A helical minibinder against a Nocardia MarR family regulator

The surface covered by this binder combined an exposed patch of aromatic and aliphatic side chains, a loop with accessible backbone groups, and a polar edge of serines, asparagine and arginine. It belonged to a MarR family winged helix-turn-helix transcriptional regulator from Nocardia, and the 85-residue binder met it mainly with its first two helices. All structures and binding effects here were computed, and would need confirming by experiment.

Target sequence: MAEPCAAQVEALEELTRALVGIAWSGAHAAPPGVTFPQMRLLLVLQSLGRVPSSRLAAALGVNASSVTRLADKLEARGYLARGADPSNRSVVTVVVTESGERVVDQILQRRRAAFLAVLNRLPDTDRESTVAAARALAGAVSAASNTTVSAKSFEWEGSSS

Starting binder: GEDEDEDEEADEDERRGERLLVYLATLIVEAAEEQGANADEVDALLYFLRQIRYMLDEDFLDDEERAQLRSLRARVEAALAAAAQ

Computed backbone of the complex, before any changes:
């Protein structure tokens, strides 16, 4: 069995660029003033449903104070609502409101439409194997934890790490 | 200070998020410079340009970071202008 080669890595890098374009293509339609971290929060929270704010912080990979700051702004605009956990009143829960759902639904529908178009451009005989490969890649990425957030890739030029 | 610790944690998270935004925008603009931007990439770049402008309005970037972000803004603007031709 041969080791992975540079050409195989380059193919995944090309795929990554295409996926980033698709993933964010619907975001420009969002209302003015919804910042990048606010949008990330809404997208993650929509997938989780109503959860404790600590769960949201963990899913975003940020501290509780960051969630508090972002949630305050989103609640003020009507995109997020807070509540209490029925089993523990000291636990604050958060959920995306109907207005917040409209902000993220266009992004999510654009992603679905883009992936449907990609799948329709593939030969019919390749569709099942392509989906199987995508699942295998997603599984490998999950097993590697959060290595896609490489410090080297995210550093400002000239910043110390 | 407990208040100082919470502010530092949130500020650090914000800087990390800014680096992620810069990384994503750079990834798309490099592809666009090489091959031109397709429709999905144009929409993504419009969003990233808006976010870059928000960041440049903030007062906490040092001179080097601000210069790098202005350079990225110019690259994104050029890629969008080329796609509009």
């Amino acid at each position: 069995m041969a080791e992975p080669c540079a050409a195989q890595v380059e193919a995944l890098e090309e795929l990554t660029r295409a996926l980033v374009g698709i993933a964010w293509s619907g975001a420009h339609a969002a209302p003015p003033g919804v910042t990048f971290p606010q949008m990330r929060l809404l997208l993650v929270l929509q997938s989780l449903g109503r959860v404790p704010s600590s769960r949201l912080a963990a899913a975003l990979g940020v501290n509780a104070s960051s969630v508090t700051r972002l949630a305050d702004k989103l609640e003020a605009r009507g995109y997020l609502a807070r509540g209490a956990d029925p089993s523990n009143r000291s636990v604050v829960t958060v959920v995306v409101t109907e207005s917040g759902e409209r902000v993220v639904d266009q992004i999510l529908q654009r992603r679905r439409a883009a992936f449907l178009a990609v799948l329709n451009r593939l030969p019919d005989t390749d569709r099942e194997s392509t989906v199987a490969a995508a699942r295998a890649l997603a599984g490998a990425v999950s097993a590697a934890s959060n290595t896609t957030v490489s410090a080297k890739s995210f550093e400002w030029e000239g910043s110390s790490s | 200070g407990e208040d100082e610790d919470e502010d530092e944690e949130a500020d650090e998270d914000e800087r990390r998020g800014e680096r992620l935004l810069v990384y994503l925008a750079t990834l798309i603009v490099e592809a666009a410079e090489e091959q031109g931007a397709n429709a999905d990439e144009v929409d993504a770049l419009l969003y990233f340009l808006r976010q870059i402008r928000y960041m440049l309005d903030e007062d906490f970037l040092d001179d080097e970071e601000r210069a790098q972000l202005r350079s990225l803004r110019a690259r994104v603007e050029a890629a969008l202008a080329a796609a509009a031709q």

Each mutant was compared with the parent sequence, the best binder up to that point. Mutations always refer to binder positions.

The first mutant combined Glu6Thr, Leu20Trp and Glu64Tyr. In helix 1, Glu6 had made a backbone hydrogen bond with target Ser65, and Leu20 had rested on target Phe36, Arg40 and Phe154; Glu64 only grazed target Gly158. Predicted affinity was lower. Thr6 lost the hydrogen bond and Trp20 retained only Phe154, though neither could be blamed individually.

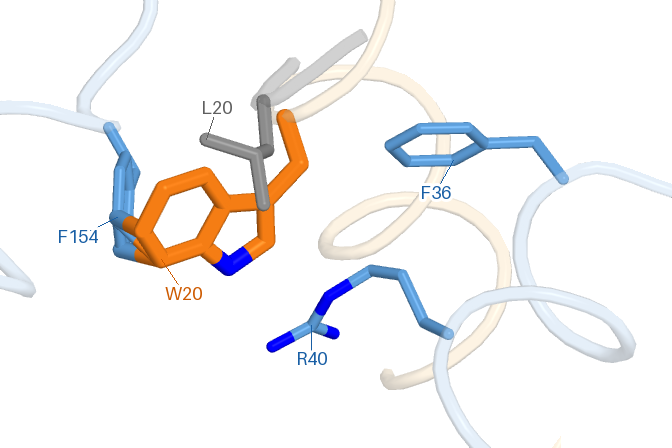
Leu20Trp beside Phe36, Arg40 and Phe154, with the old side chain gray, the new one orange and target residues blue. The close-ups each come from a single predicted structure, whose polar contacts are dashed; some don't hold up in repeat predictions, and the text doesn't count them.

Ala10Trp, Leu27Glu and Gln51Val came next. Ala10 had touched target Ser65 and Leu27 target Arg17, while Gln51, in helix 2, hydrogen-bonded to the backbone of target Val34 and Phe36. The set was predicted to impair binding severely. Trp10 reached target Arg69 and Lys73, and Glu27 stayed on Arg17, but Val51 made no lasting contact. Valine's side chain cannot hydrogen-bond, which may explain part of the loss.

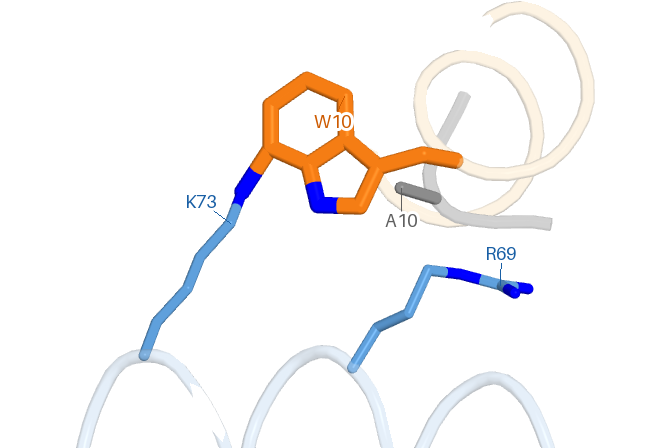
Ala10Trp near target Arg69 and Lys73, with the old binder superposed on the new pose.

Leu20Glu put a charge where leucine had met target Phe36, Arg40 and Phe154. It was predicted to be neutral. The glutamate kept Phe36 and formed a salt bridge with Arg40, perhaps offsetting the lost packing against Phe154.

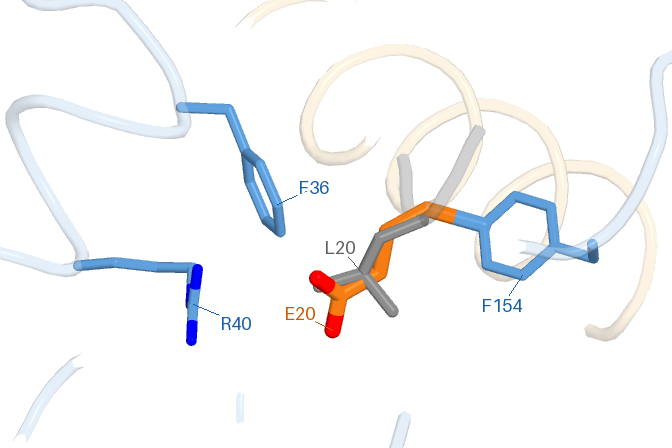
Leu20Glu with target Phe36, Arg40 and Phe154.

Leu24Phe enlarged a helix 1 residue nestled against target Val20, Trp24 and Phe36. By the model, this mutant was less likely to bind. The ring kept the same partners, but binder Glu6, Glu9 and Ala10 lost contacts with target Asn63 and Ser65, suggesting that the bulk disturbed how the helix sat.

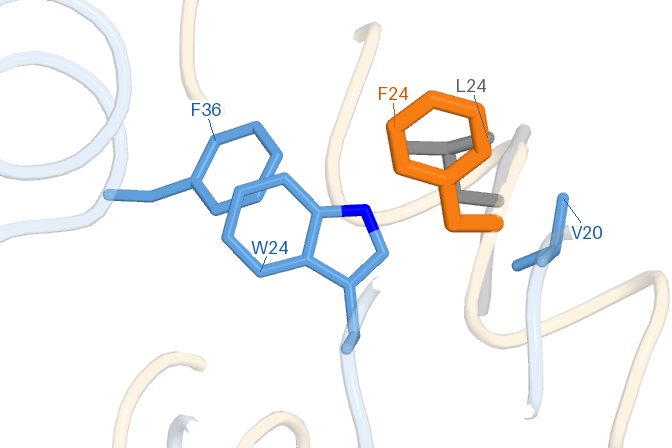
Leu24Phe among target Val20, Trp24 and Phe36.

Leu27Tyr replaced the leucine lying against target Arg17 and was predicted to be deleterious. Tyrosine added packing on target Thr16 and a hydrogen bond to the backbone of target Glu13, yet binder Glu9 and Ala10 lost their contacts. The local gain apparently came at a cost farther along the helix.

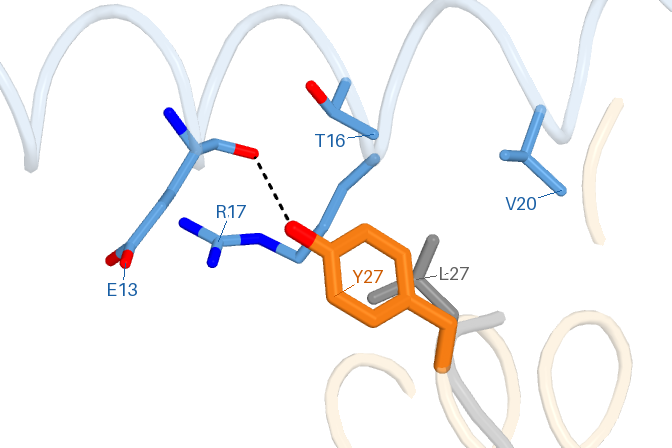
Leu27Tyr with target Glu13, Thr16, Arg17 and Val20.

Leu27Phe exchanged the same leucine on target Arg17 for a ring without a hydroxyl. Predicted affinity again fell. Phenylalanine reached target Thr16 as well as Arg17, and binder Glu9 again left target Asn63, so the ring itself was probably the difficulty.

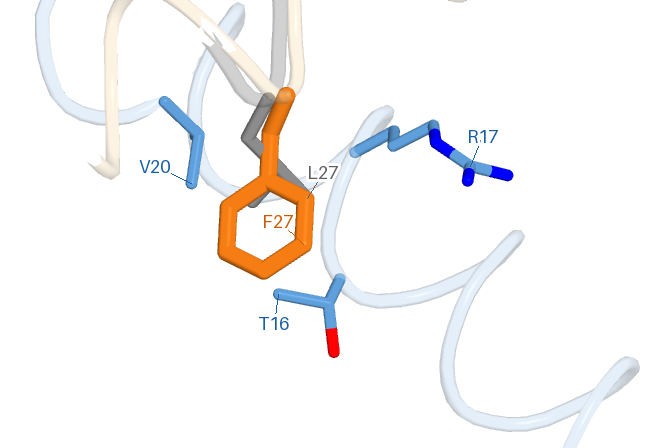
Leu27Phe with target Thr16, Arg17 and Val20.

Met55Phe altered a helix 2 residue that only brushed target Trp156. The model found binding about as likely as before. Phenylalanine merely skimmed target Pro37, consistent with a peripheral position, although some helix 1 contacts were lost.

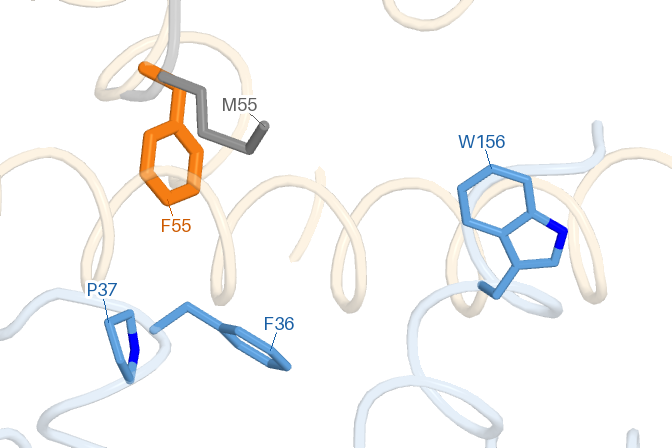
Met55Phe near target Phe36, Pro37 and Trp156.

Glu14Asp, Ile28Val and Tyr47Phe were made together. Binder Glu14 had scarcely reached target Arg69, Ile28 lay on target Val20, and Tyr47, in helix 2, sat among target Trp24, Ala27, His28 and Phe36. The combination was predicted to improve binding and became the parent sequence. Asp14 formed a salt bridge with Arg69, Val28 kept Val20, and Phe47 added target Met39 to its neighbours. Better charge pairing and removal of a hydroxyl from a largely nonpolar pocket were both plausible contributors, but neither was tested alone.

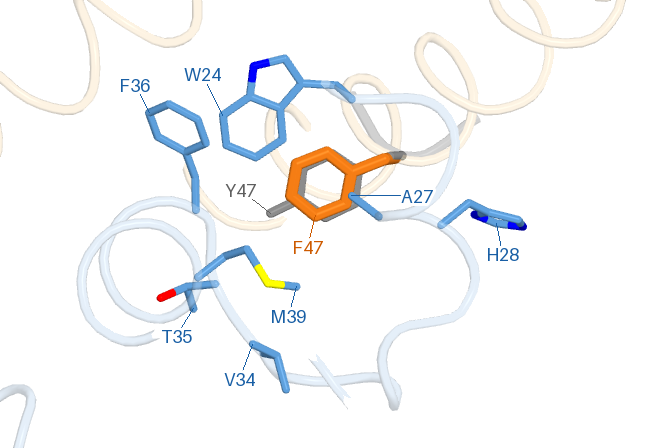
Tyr47Phe surrounded by target Trp24, Ala27, His28, Phe36 and Met39.

Asp43Gly removed a helix 2 side chain that touched target Ser25 and paired with target Arg110. Predicted affinity hardly moved. Glycine made only glancing contacts, so the salt bridge seemed dispensable, possibly because binder Asp40 also engaged Arg110.

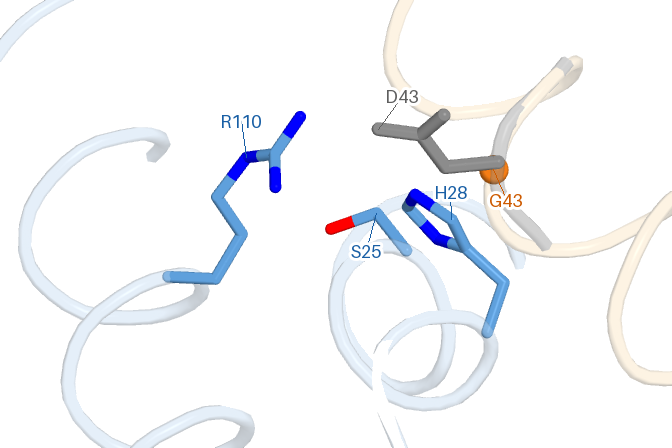
Asp43Gly with target Ser25, His28 and Arg110.

Glu30Gln took the charge from a helix 1 residue in marginal contact with target Arg17. The predicted effect was neutral. Glutamine found no stable partner, and there had probably been little to lose.

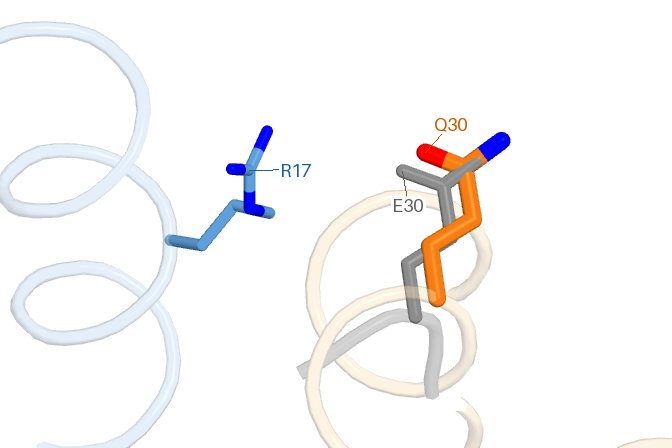
Glu30Gln near target Arg17.

Asp43Asn swapped the carboxylate beside target Ser25 and Arg110 for an amide. This left predicted binding essentially unchanged. Asparagine hydrogen-bonded to Ser25 and touched target His28, again suggesting that the charge was optional.

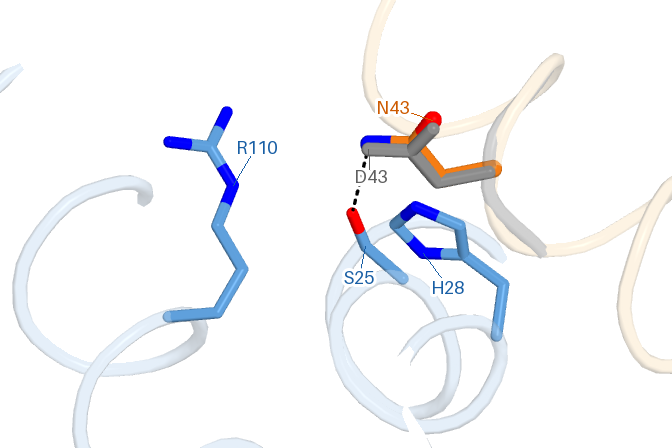
Asp43Asn with target Ser25, His28 and Arg110.

Ala31Arg lengthened a helix 1 residue that had just reached target Arg17. By the model, the mutant was no more or less likely to bind. Arginine formed a salt bridge with target Glu14 and lay against target Arg17 and Ala18; these contacts did not explain the lack of gain.

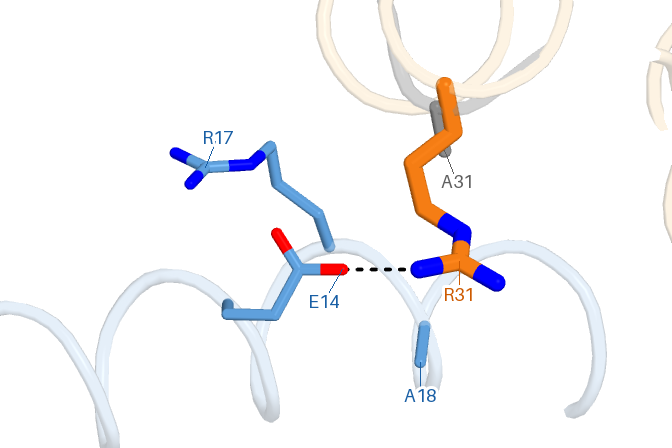
Ala31Arg with target Glu14, Arg17 and Ala18.

Ala10Ile changed a helix 1 residue that, in the current parent sequence, had no persistent target contact. Predicted affinity was higher, and the mutation was carried forward. Isoleucine packed against target Ser65 and Arg69, and binder Glu9 gained a hydrogen bond to Ser65. A medium-sized aliphatic side chain probably filled a gap that alanine could not span.

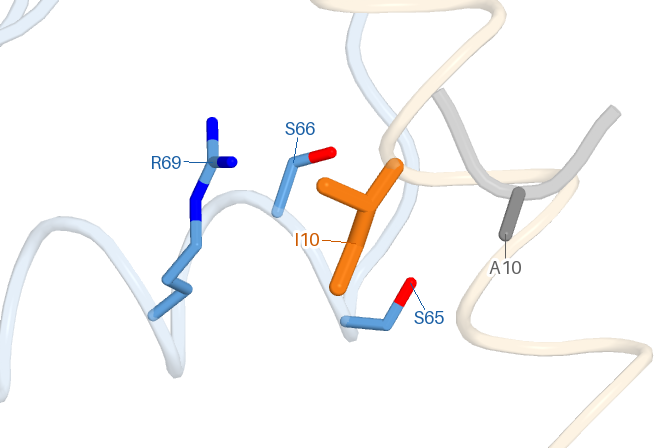
Ala10Ile with target Ser65, Ser66 and Arg69, the old binder superposed on the new pose.

Arg16Glu, Leu27Met and Phe47Val followed. Arg16 had lain on target Trp156, Leu27 on target Arg17, and Phe47 in the pocket around target Trp24. Together they were predicted to be strongly deleterious. Glu16 lost its partner, Met27 spread onto target Thr16 and Val20, and Val47 gave up target Trp24, Phe36 and Met39. An underfilled pocket was a likely cause, though the other mutations may have shared in it.

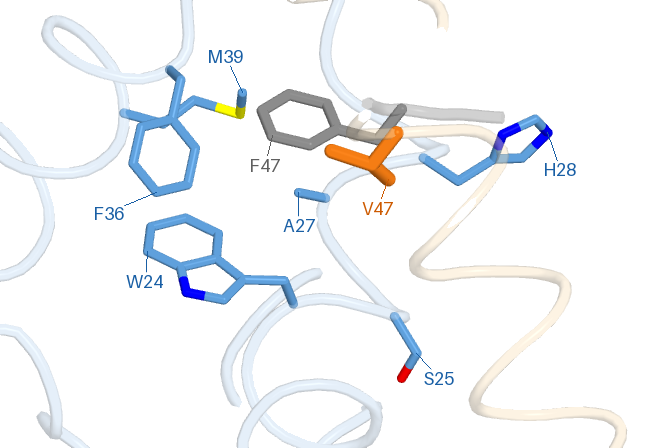
Phe47Val with target Trp24, Ala27, His28, Phe36 and Met39.

Ile10Leu rearranged the branching of the side chain on target Ser65 and Arg69. Predicted affinity held steady, so isoleucine stayed. Leucine kept both partners and added target Ser66, implying that size and hydrophobicity mattered more than exact shape.

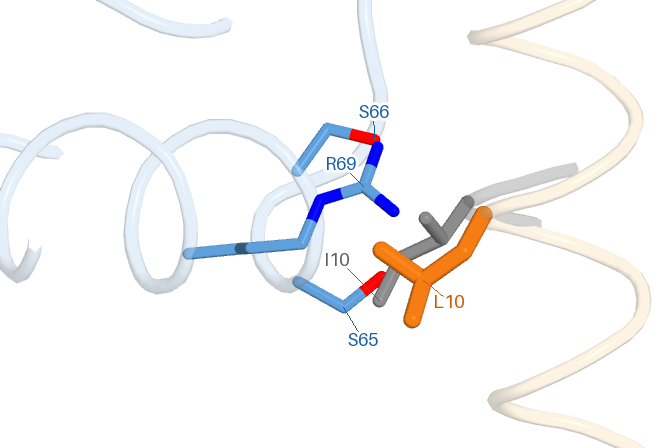
Ile10Leu with target Ser65, Ser66 and Arg69.

Glu9Gln modified the helix 1 residue that touched target Asn63 and hydrogen-bonded to target Ser65. It was predicted to be neutral. Glutamine kept only the Asn63 contact, suggesting that the hydrogen bond contributed little.

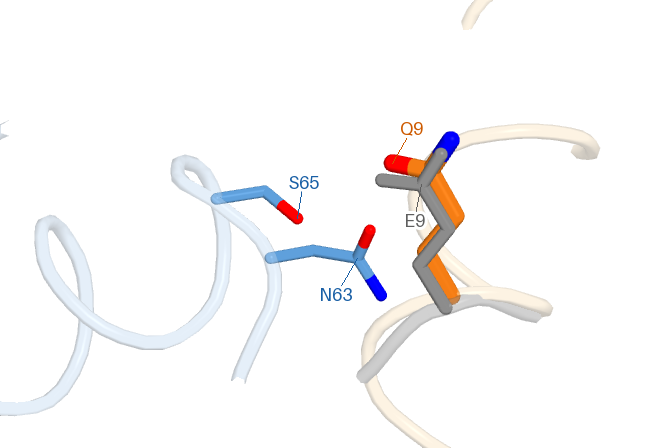
Glu9Gln with target Asn63 and Ser65.

Asp13Leu, Asp43Glu and Ala44Tyr were introduced as a set. Asp13, in helix 1, had hydrogen-bonded to target Asn63 and Ser66, Asp43 had paired with target Arg110, and Ala44 had sat against target Trp24. The model made this mutant far less likely to bind. The binder shifted on the target: Leu13 traded its hydrogen bonds for packing on target Leu60, Val62, Ser66 and Leu70, Glu43 lost the salt bridge, and Tyr44 lay on target His28 instead of Trp24. Since position 43 had tolerated other replacements, lost polar anchoring at 13 or crowding at 44 seemed likelier causes.

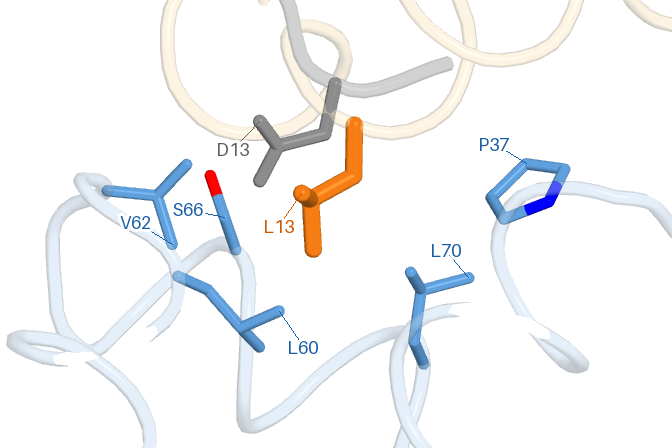
Asp13Leu with target Leu60, Val62, Ser66 and Leu70, the old binder superposed on the new pose.

The best design overall carried Ala10Ile, Glu14Asp, Ile28Val and Tyr47Phe. Its predicted affinity was much higher than that of the starting binder, and its interface was modelled with confidence.

Final binder: GEDEDEDEEIDEDDRRGERLLVYLATLVVEAAEEQGANADEVDALLFFLRQIRYMLDEDFLDDEERAQLRSLRARVEAALAAAAQ

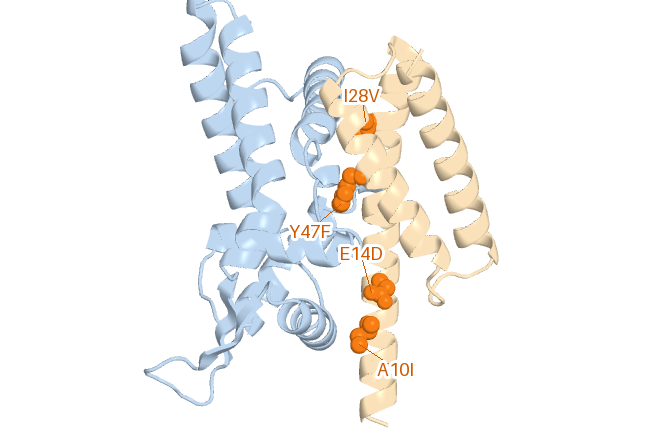
The final complex, with the target pale blue, the binder pale orange and side chains that differ from the start as orange spheres.

On the nonpolar patch around target Val20, Trp24 and Phe36, the predictions favored leucine at binder position 24 and, with less direct evidence, phenylalanine at 47 and small side chains at 28 and 44. Leucine was preferred at 27, against target Arg17. At the polar edge they favored isoleucine or leucine at 10, with aspartates at 13 and 14 to engage target Asn63, Ser66 and Arg69. Binder Gln51 supplied hydrogen bonds to the target's loop backbone, although its role, like those of the aspartates, was never isolated.

Binder positions 9, 20, 30, 31, 43 and 55 accepted individual substitutions without predicted benefit, even when these added a salt bridge. The clearest things to avoid were aromatic rings at 24 and 27. More tentatively, the predictions argued against shrinking 47, enlarging 44, or removing the hydrogen-bonding groups at 13 and 51.